The target is a DUF4926 domain-containing protein from an Acidobacteriota bacterium, and the sequence used here may be just one domain of it.

Target sequence: MQRYKVDENVVILAQFAHLYPSHTGVVIRFKPDPFRTTFNEYTIRFPDGSTADLFEFQLIDNISNDVK

The starting binder, an 88-residue minibinder: MAKMSAKQKRKYRRQLRRLYKRMAKILNRLAYHGDGGDEFLYGLTDEQVSKIMISLSDHVKENPEALPKFLAEDALKDFVISTIKSLQ

Modelled complex:
Amino acid sequence: MQRYKVDENVVILAQFAHLYPSHTGVVIRFKPDPFRTTFNEYTIRFPDGSTADLFEFQLIDNISNDVK
Amino acid sequence: MAKMSAKQKRKYRRQLRRLYKRMAKILNRLAYHGDGGDEFLYGLTDEQVSKIMISLSDHVKENPEALPKFLAEDALKDFVISTIKSLQ
């Protein structure tokens, strides 16, 4: 099951956010895991134009939240 | 916390990605090859698996020397099993 859609804005969990150029980004590609949705991967484009692949467990929807 | 250079961050992300790929392989293998007789290993929800991944990530952050050890397969499996038991 795909939790985040292409073109959706997502937020990186605070514990991981410092490793990336931005706290938020846009999903540009979905890379499904064949066994568990936890390990679905998404290619995220950041405001500076760079990209990185993140796992679904590293992401939350665009709700602002201070949960660790 | 965010004192790393961009180069150091890219290197750390590559190592974390390797670790997370190994975790996926272990947890998916346990789902197919475990024979504990109950849903202990097969009954993990996506939420529980996410908690395991968060726990692992926090452990590696607090104990940087663990990362190279966990990239070796045996130490990581022991950590996973112990963490799963603590969630049950």
């Amino acid at each position: 099951m795909q939790r985040y859609k292409v073109d959706e804005n997502v937020v990186i969990l605070a514990q991981f956010a410092h490793l990336y150029p931005s706290h938020t980004g846009v999903v540009i590609r979905f890379k499904p895991d064949p066994f568990r949705t936890t390990f679905n991967e998404y290619t995220i484009r950041f405001p500076d134009g760079s990209t990185a692949d993140l796992f679904e467990f590293q992401l939350i929807d665009n709700i602002s939240n201070d949960v660790k | 916390m965010a004192k790393m250079s961009a180069k150091q961050k890219r290197k750390y992300r590559r190592q974390l990605r390797r670790l997370y790929k190994r975790m996926a392989k272990i947890l998916n293998r346990l789902a197919y090859h475990g024979d504990g007789g109950d849903e202990f290993l097969y009954g993990l929800t996506d939420e529980q698996v996410s908690k395991i991944m968060i726990s692992l990530s926090d452990h590696v952050k607090e104990n940087p020397e663990a990362l190279p050890k966990f990239l070796a397969e045996d130490a990581l499996k022991d950590f996973v099993i112990s963490t799963i038991k603590s969630l049950q």

The site on the target includes a helical patch with Gln15, Phe16, His18 and Leu19, followed by Tyr20; a loop from Phe35 to Phe39 that carries Arg36, Thr37 and Thr38; and a region with Glu41, Asp53, Phe55 and Phe57. The binder meets it mainly through its first two helices. Nothing here has been assayed: the structures and all effects on binding are a model's predictions. Each design is built on the incumbent, the best design so far, and compared with it.

## Design 1

The substitutions are Asn28Leu and Val49Ala, and the predicted hold on the target is far looser. In the starting design, binder Asn28 lies against target Phe35, and Val49 nestles among target Arg36, Thr38 and Phe39. The variant cannot be placed reliably, so its new contacts are unknown. Shrinking valine plausibly leaves a gap against the loop, though Leu28 may share the blame.

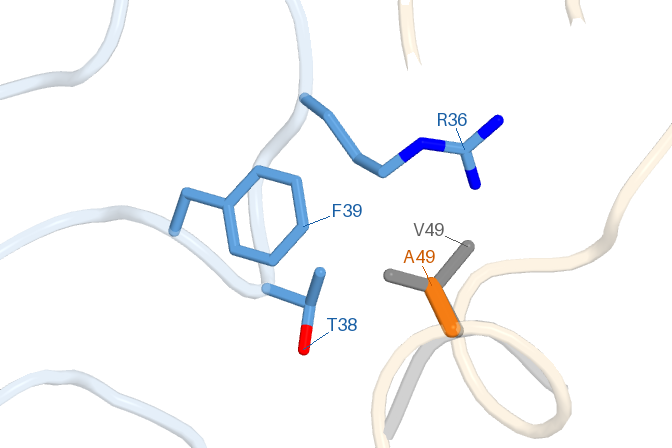
Val49Ala beside target Arg36, Thr38 and Phe39, with the old side chain in gray, the new one in orange and target residues in blue. These views use one predicted model apiece and draw its polar contacts as dashes; some don't hold up in repeat predictions, and the text doesn't count them.

## Design 2

Adding Tyr12Met, Leu30Gly, Leu41Ala and Asp46Glu should make binding tighter. Binder Asp46 already hydrogen-bonds to target Thr37 and Thr38. Glutamate, one carbon longer, bonds to both and also forms a salt bridge with target Arg36, making it the likeliest contributor. Met12 touches target Leu19 as tyrosine did, while binder positions 30 and 41 have little or no contact. Elsewhere, binder Leu27 and Asn28 gain hydrogen bonds to target Arg36, and Met4 reaches target Leu19. All four substitutions carry forward in the new incumbent.

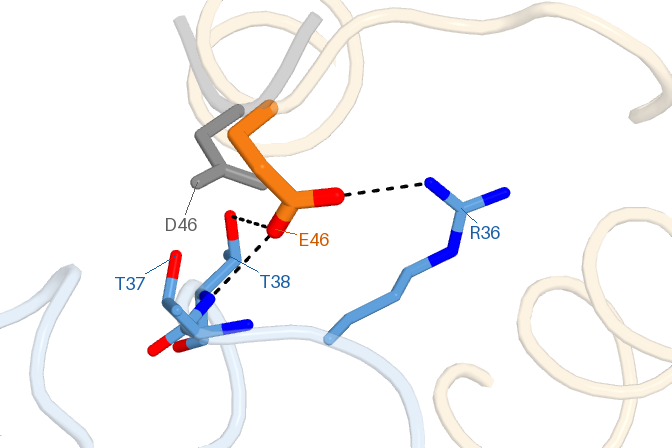
Asp46Glu with target Arg36, Thr37 and Thr38.

## Design 3

Lys9Arg with Ala31Tyr is predicted neither to help nor to hurt binding. Binder Arg9 stays against target Leu19 but lacks the lysine's hydrogen bond to the backbone of target His18, and Met4 loses its contact. Tyr31 reaches target Phe35, which alanine did not. Gains and losses may cancel, and the incumbent stays.

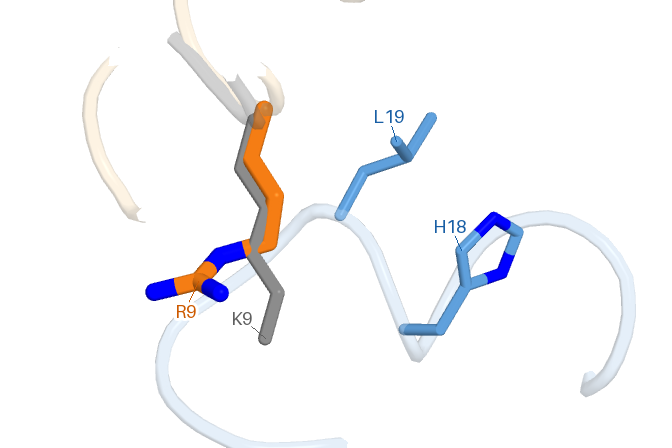
Lys9Arg with target His18 and Leu19.

## Design 4

The computed outcome of Leu27Ser and Tyr32Asp is no real change in binding. Binder position 27 gives up its contact with target Phe39, but serine still hydrogen-bonds to target Arg36, and binder Met23 now meets Phe39, perhaps compensating. Position 32 has no lasting contact either way. Neither substitution is kept.

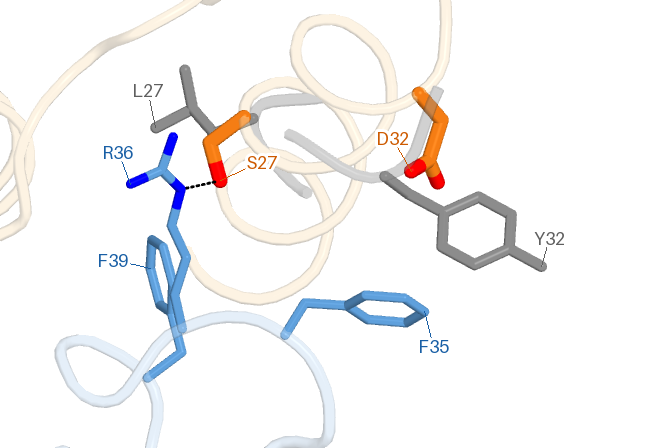
Leu27Ser and Tyr32Asp with target Phe35, Arg36 and Phe39.

## Design 5

After Arg13Tyr and Ala41Lys, predicted binding is worse than the incumbent's. Binder Tyr13 still lies on target Leu19 and Tyr20, but without the arginine's hydrogen bond to the Leu19 backbone. Nearby, binder Met4 loses target Leu19 and Lys9 loses its bond to target His18, so the bulky ring may disturb its neighbors. Lys41 makes no lasting contact, although a charge near target Arg36 could also matter.

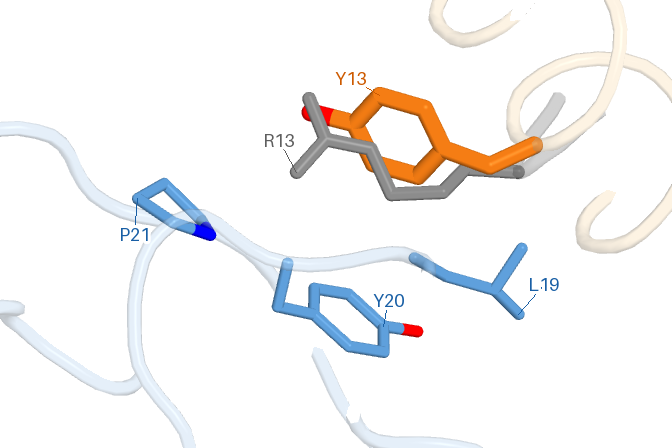
Arg13Tyr with target Leu19, Tyr20 and Pro21.

## Design 6

Here the substitutions are Met4Phe, Leu16His, Tyr20Asn and Leu27Asp, and the modelled grip is much looser. No dependable complex emerges. In the incumbent, binder Tyr20 rests on target Phe55 and Phe57, Leu27 on target Phe39, and Met4 and, marginally, Leu16 on target Leu19. Putting small polar groups against phenylalanines probably sacrifices hydrophobic burial, but no substitution is isolated.

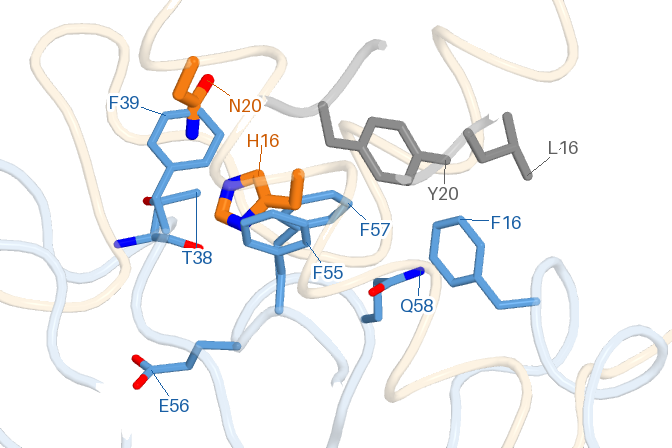
Tyr20Asn and Leu16His laid onto the earlier design's pose, with target residues including Phe16, Phe55 and Phe57.

## Design 7

Adding Met12Leu and Ser57Met should leave binding about the same. Binder Leu12 keeps methionine's contact with target Leu19. Met57 extends from target Phe16 to Leu19, but binder Met4 loses Leu19 and Leu27 loses its backbone bond to target Arg36. Contacts seem to be redistributed with no net benefit, and the incumbent stands.

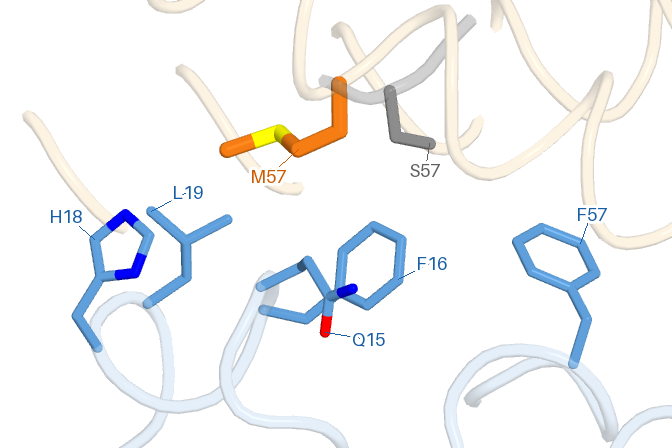
Ser57Met with target residues including Phe16 and Leu19.

## Design 8

The combination of Arg13Phe, Glu46Trp, Val49Lys and Asp58Thr is predicted to hurt binding badly. The variant's position on the target is uncertain. Tryptophan cannot reproduce the salt bridge from binder Glu46 to target Arg36, and lysine puts a positive charge where Val49 sat between that arginine and target Phe39. Either could be costly, as could the ring at binder position 13; Asp58 had only grazed target Gln15.

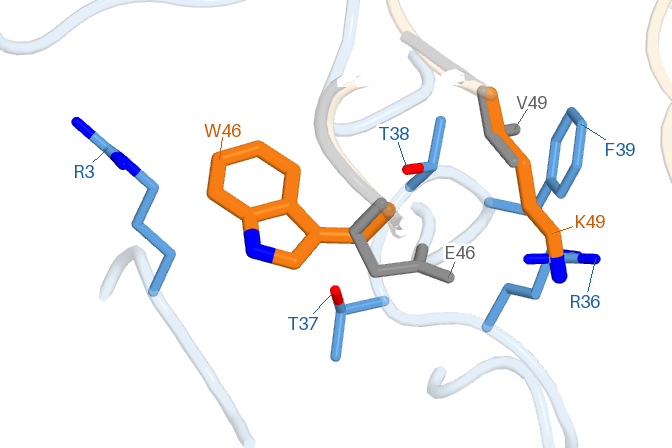
Glu46Trp and Val49Lys laid onto the earlier design's pose, with target residues including Arg36, Thr37, Thr38 and Phe39.

## Design 9

The expected outcome of Arg17Phe, Lys21Tyr, Ala41Pro and Glu46His is a loss of binding. Binder Phe17 lies against target Glu41, Asp53 and Phe55, Tyr21 hydrogen-bonds to target Glu41, and His46 bonds to target Thr37 and Thr38. Binder Pro41 makes no lasting contact. What disappears are the salt bridges from binder positions 17 and 21 to the target's acids and from 46 to target Arg36, which suggests that neutral contacts replace these charge pairs poorly.

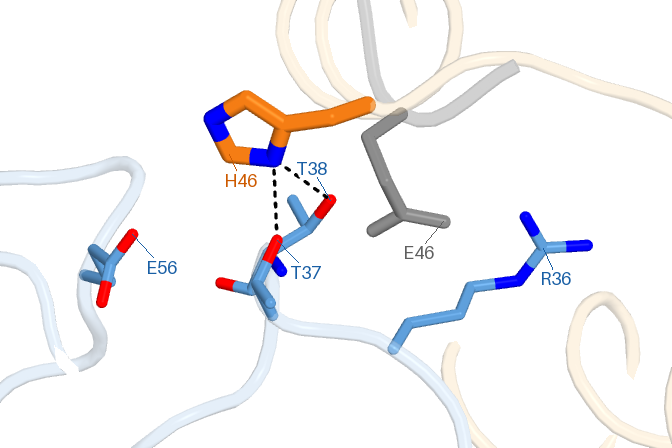
Glu46His with target Arg36, Thr37, Thr38 and Glu56.

## Design 10

With Met23Glu and Lys61Glu, modelled binding falls below the incumbent's. Binder Met23 only brushed target Phe39, and Glu23 does not hold even that contact. Position 61 stays at the fringe of target Gln15 and His18. Binder Leu27, one turn from position 23, loses target Phe39 and Arg36, so a carboxylate may unsettle this hydrophobic patch.

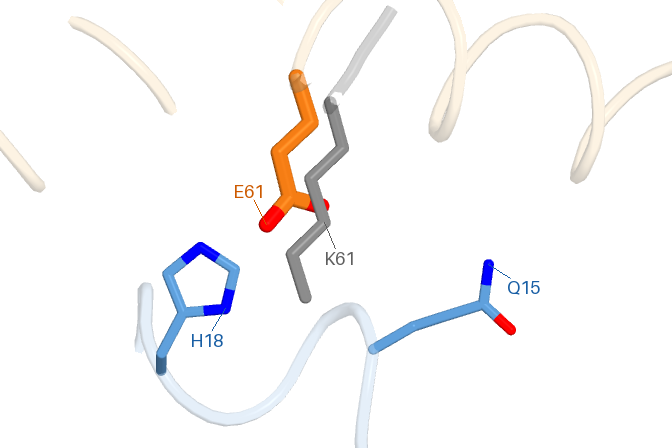
Lys61Glu with target Gln15 and His18.

## Design 11

The substitutions Ala31Glu and Met53Phe give a far looser predicted hold. Binder Glu31 gains a salt bridge with target Arg36, and Phe53 touches target Phe39 and Phe57 just as methionine did. However, binder Leu27 and Asn28 lose their hydrogen bonds to Arg36, and Asn28 its bond to target Asp33. The rigid ring may fit poorly, or Glu31 may draw the arginine away; the contacts do not fully explain so large a drop.

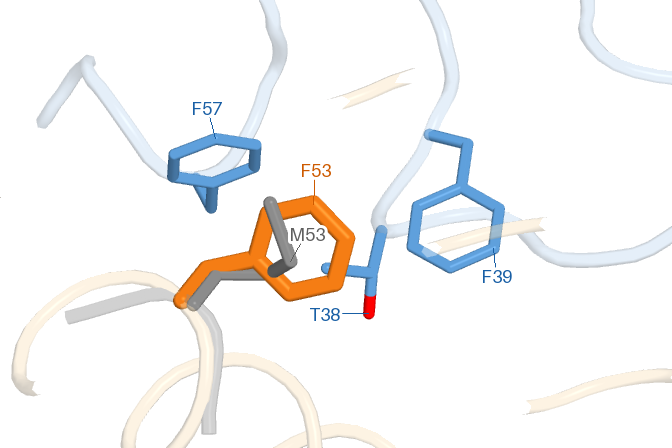
Met53Phe with target Thr38, Phe39 and Phe57.

## Design 12

Adding Arg13Lys and Leu27Arg should make binding much weaker. The model finds no convincing placement. Binder Arg13 had lain along target Leu19 and Tyr20, and lysine at least preserves its charge. Arg27 brings a new positive charge to a position touching target Phe39 and Arg36. Since serine was tolerated there, charge or bulk is a likelier culprit than the mere loss of leucine.

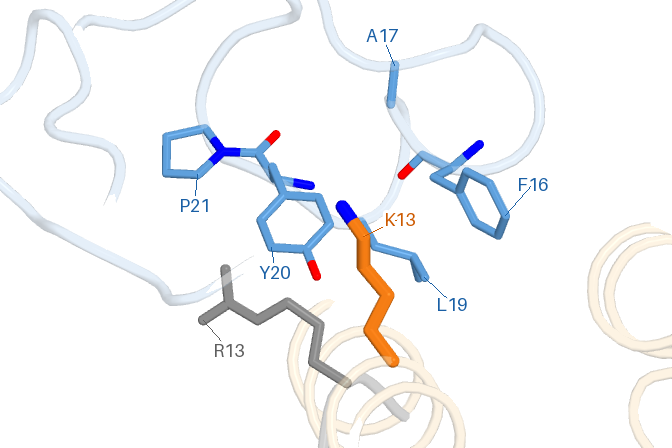
Arg13Lys laid onto the earlier design's pose, with target residues including Leu19 and Tyr20.

## Design 13

Together, Met4Ile, Tyr20Gln, Ala24Glu and Met53Asn are predicted to hurt binding severely. No trustworthy arrangement is found. Binder Tyr20, Ala24 and Met53 collectively covered target Phe39, Phe55 and Phe57, and all become polar or charged, which probably leaves those rings without suitable partners. The effect of changing Met4, next to target Leu19, cannot be separated out.

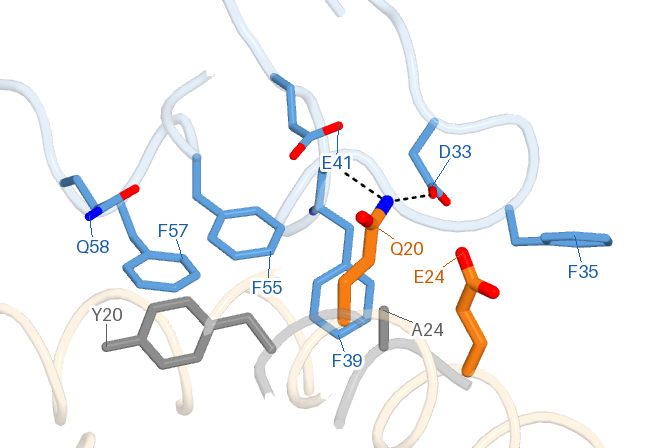
Tyr20Gln and Ala24Glu with target residues including Phe39, Phe55 and Phe57.

## Design 14

The computed outcome of Leu16Ile, Asn28Asp, Tyr32Ser and Ile54Val is a large loss of binding. Binder Asn28 hydrogen-bonded to target Asp33 and Arg36; aspartate forms a salt bridge with the arginine but sits close to the like charge of Asp33. The shorter Val54 no longer reaches target Phe16, and binder Met4 and Lys9 lose their contacts. Ile16 and Ser32 remain peripheral. Repulsion and lost packing may both contribute.

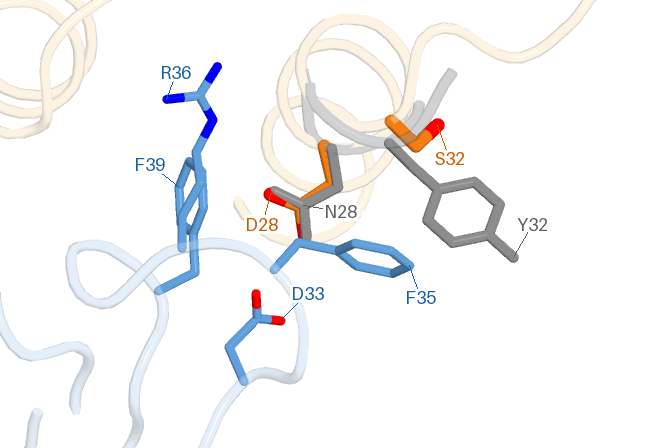
Asn28Asp and Tyr32Ser with target Asp33, Phe35, Arg36 and Phe39.

## Design 15

After Arg13Ile and Asp74Glu, predicted binding is better than the incumbent's. Binder Ile13 gives up the hydrogen bond to the backbone of target Leu19 but stays against Leu19 and Tyr20, where a compact hydrophobic side chain plausibly fits well. Binder Arg17 trades its salt bridge with target Asp53 for a bond to that residue's backbone, and is no longer close to the like charge of target Lys31. Glu74 has no lasting contact, so Ile13 is the likelier cause. Both carry forward in the new incumbent.

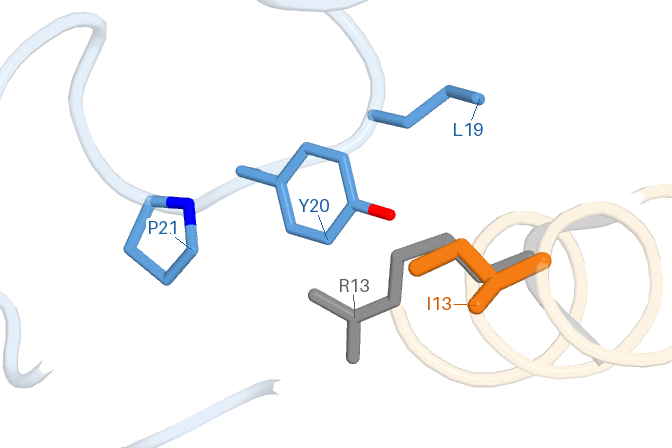
Arg13Ile with target Leu19, Tyr20 and Pro21.

## Design 16

With Leu44Tyr and Ser57Val, the modelled hold is looser. Binder Tyr44 makes a backbone hydrogen bond to target Arg36, which leucine only skimmed, and Val57 touches target Phe16 as serine did. Binder Lys21 loses its salt bridge with target Glu41. That may contribute, but the local contacts do not explain the decline.

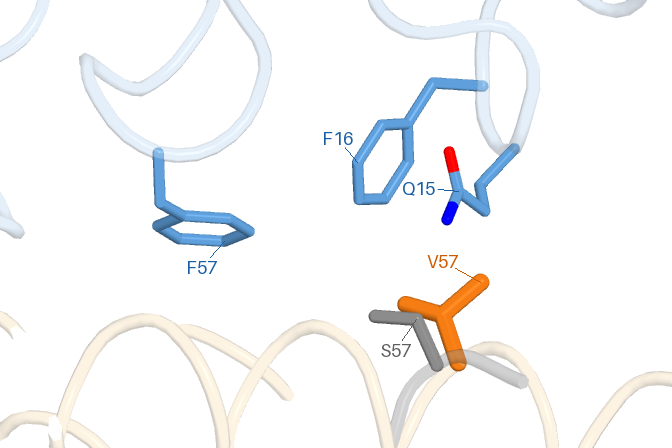
Ser57Val with target Gln15, Phe16 and Phe57.

## Design 17

Adding Asn28Arg and Lys61Leu should make binding tighter. Binder Lys61 hardly reached target Gln15 and His18, whereas leucine settles against Gln15 and Phe16, apparently extending the hydrophobic interface. Arg28 lies on target Phe35 as asparagine did, and its charge may suit nearby target Asp33, although no salt bridge is seen. Neither is tested alone, and both carry forward in the new incumbent.

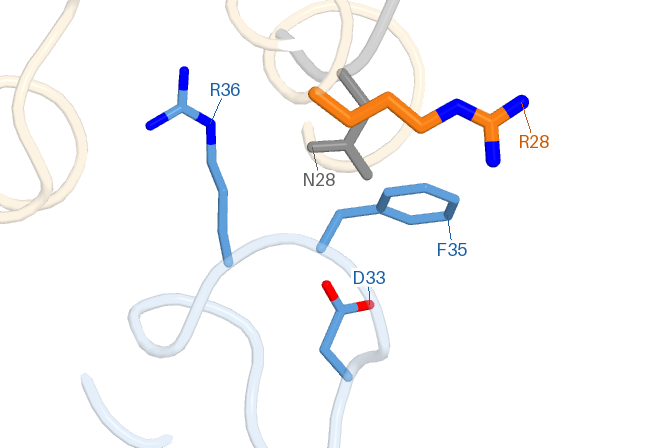
Asn28Arg with target Asp33, Phe35 and Arg36.

## Design 18

The set Lys9Gln, Ile13Val, Tyr20Leu and Leu27Ala is predicted to hurt binding greatly. Most partners are retained: binder Gln9 meets target His18 and Leu19, Val13 meets Leu19 and Tyr20, Leu20 meets Phe55 and Phe57, and Ala27 meets Phe39. Position 27 loses its backbone bond to target Arg36, however, while binder Ile54 loses target Phe16 and Leu61 shifts from target Gln15 to Leu19. Smaller side chains probably fill the interface less completely even when they touch the same residues.

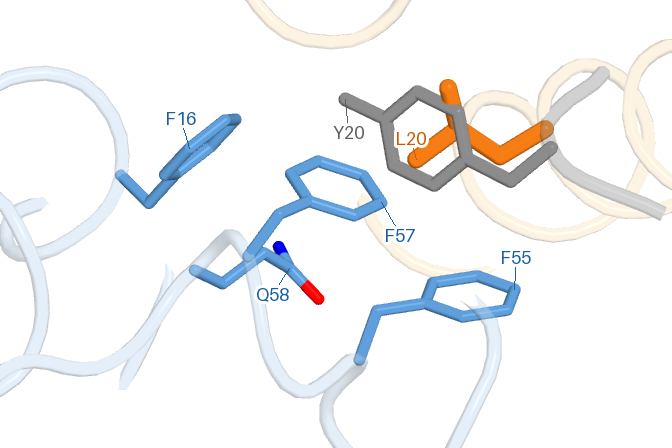
Tyr20Leu with target Phe16, Phe55, Phe57 and Gln58.

## Design 19

The expected outcome of Gln15Gly and Asp58Asn is no real change in binding. Binder position 15 makes no lasting contact before or after. Binder Asn58 keeps the aspartate's hydrogen bond to target Gln15, suggesting that this bond needs no charge. The incumbent stays.

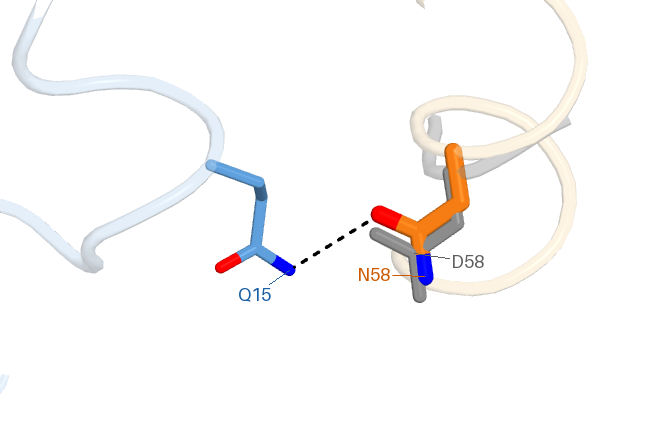
Asp58Asn with target Gln15.

## What the target wants

The best design overall is Design 17, which has a confidently modelled interface and is predicted to bind far better than the start. It carries Tyr12Met, Arg13Ile, Asn28Arg, Leu30Gly, Leu41Ala, Asp46Glu, Lys61Leu and Asp74Glu.

Final sequence: MAKMSAKQKRKMIRQLRRLYKRMAKILRRGAYHGDGGDEFAYGLTEEQVSKIMISLSDHVLENPEALPKFLAEEALKDFVISTIKSLQ

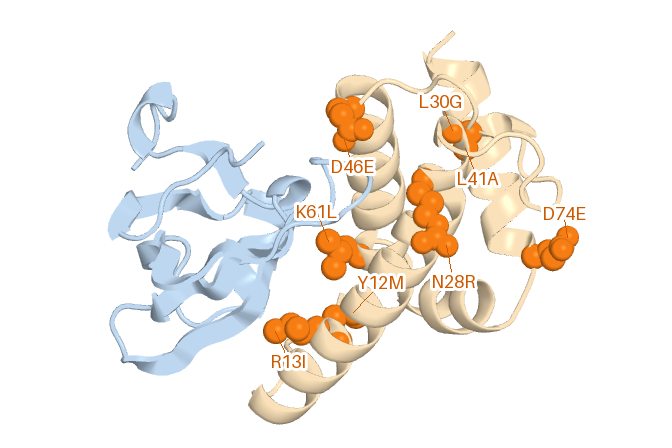
The whole final complex, with the target in pale blue, the binder in pale orange and the side chains that differ from the start as orange spheres.

Because substitutions always came in groups, preferences at single positions are inferences. The predictions favor a well-filled hydrophobic center: binder Tyr20 against target Phe55 and Phe57, flexible Met53 against Phe39 and Phe57, and Ala24 and Val49 against Phe39. At the target's helical patch they favor aliphatic side chains, with binder Ile13 on Leu19 and Tyr20, and Ile54 and Leu61 on Phe16.

Around this center, the predictions favor matched charges: binder Glu46 reaching target Arg36 and the neighboring threonines, and binder Arg17 and Lys21 facing target Glu41. Binder position 28 does best with arginine, lying against target Phe35. Positions 12 and 58 appear to accept conservative changes.

The predictions argue against replacing binder Tyr20 with smaller residues, placing rings at binder positions 13, 46 or 53, introducing charges at 23, 24, 27 or 49 near target Phe39, and putting an acid at 28 beside target Asp33. A new salt bridge or hydrogen bond is not enough to improve predicted binding, and seems worthwhile only when the surrounding fit is preserved.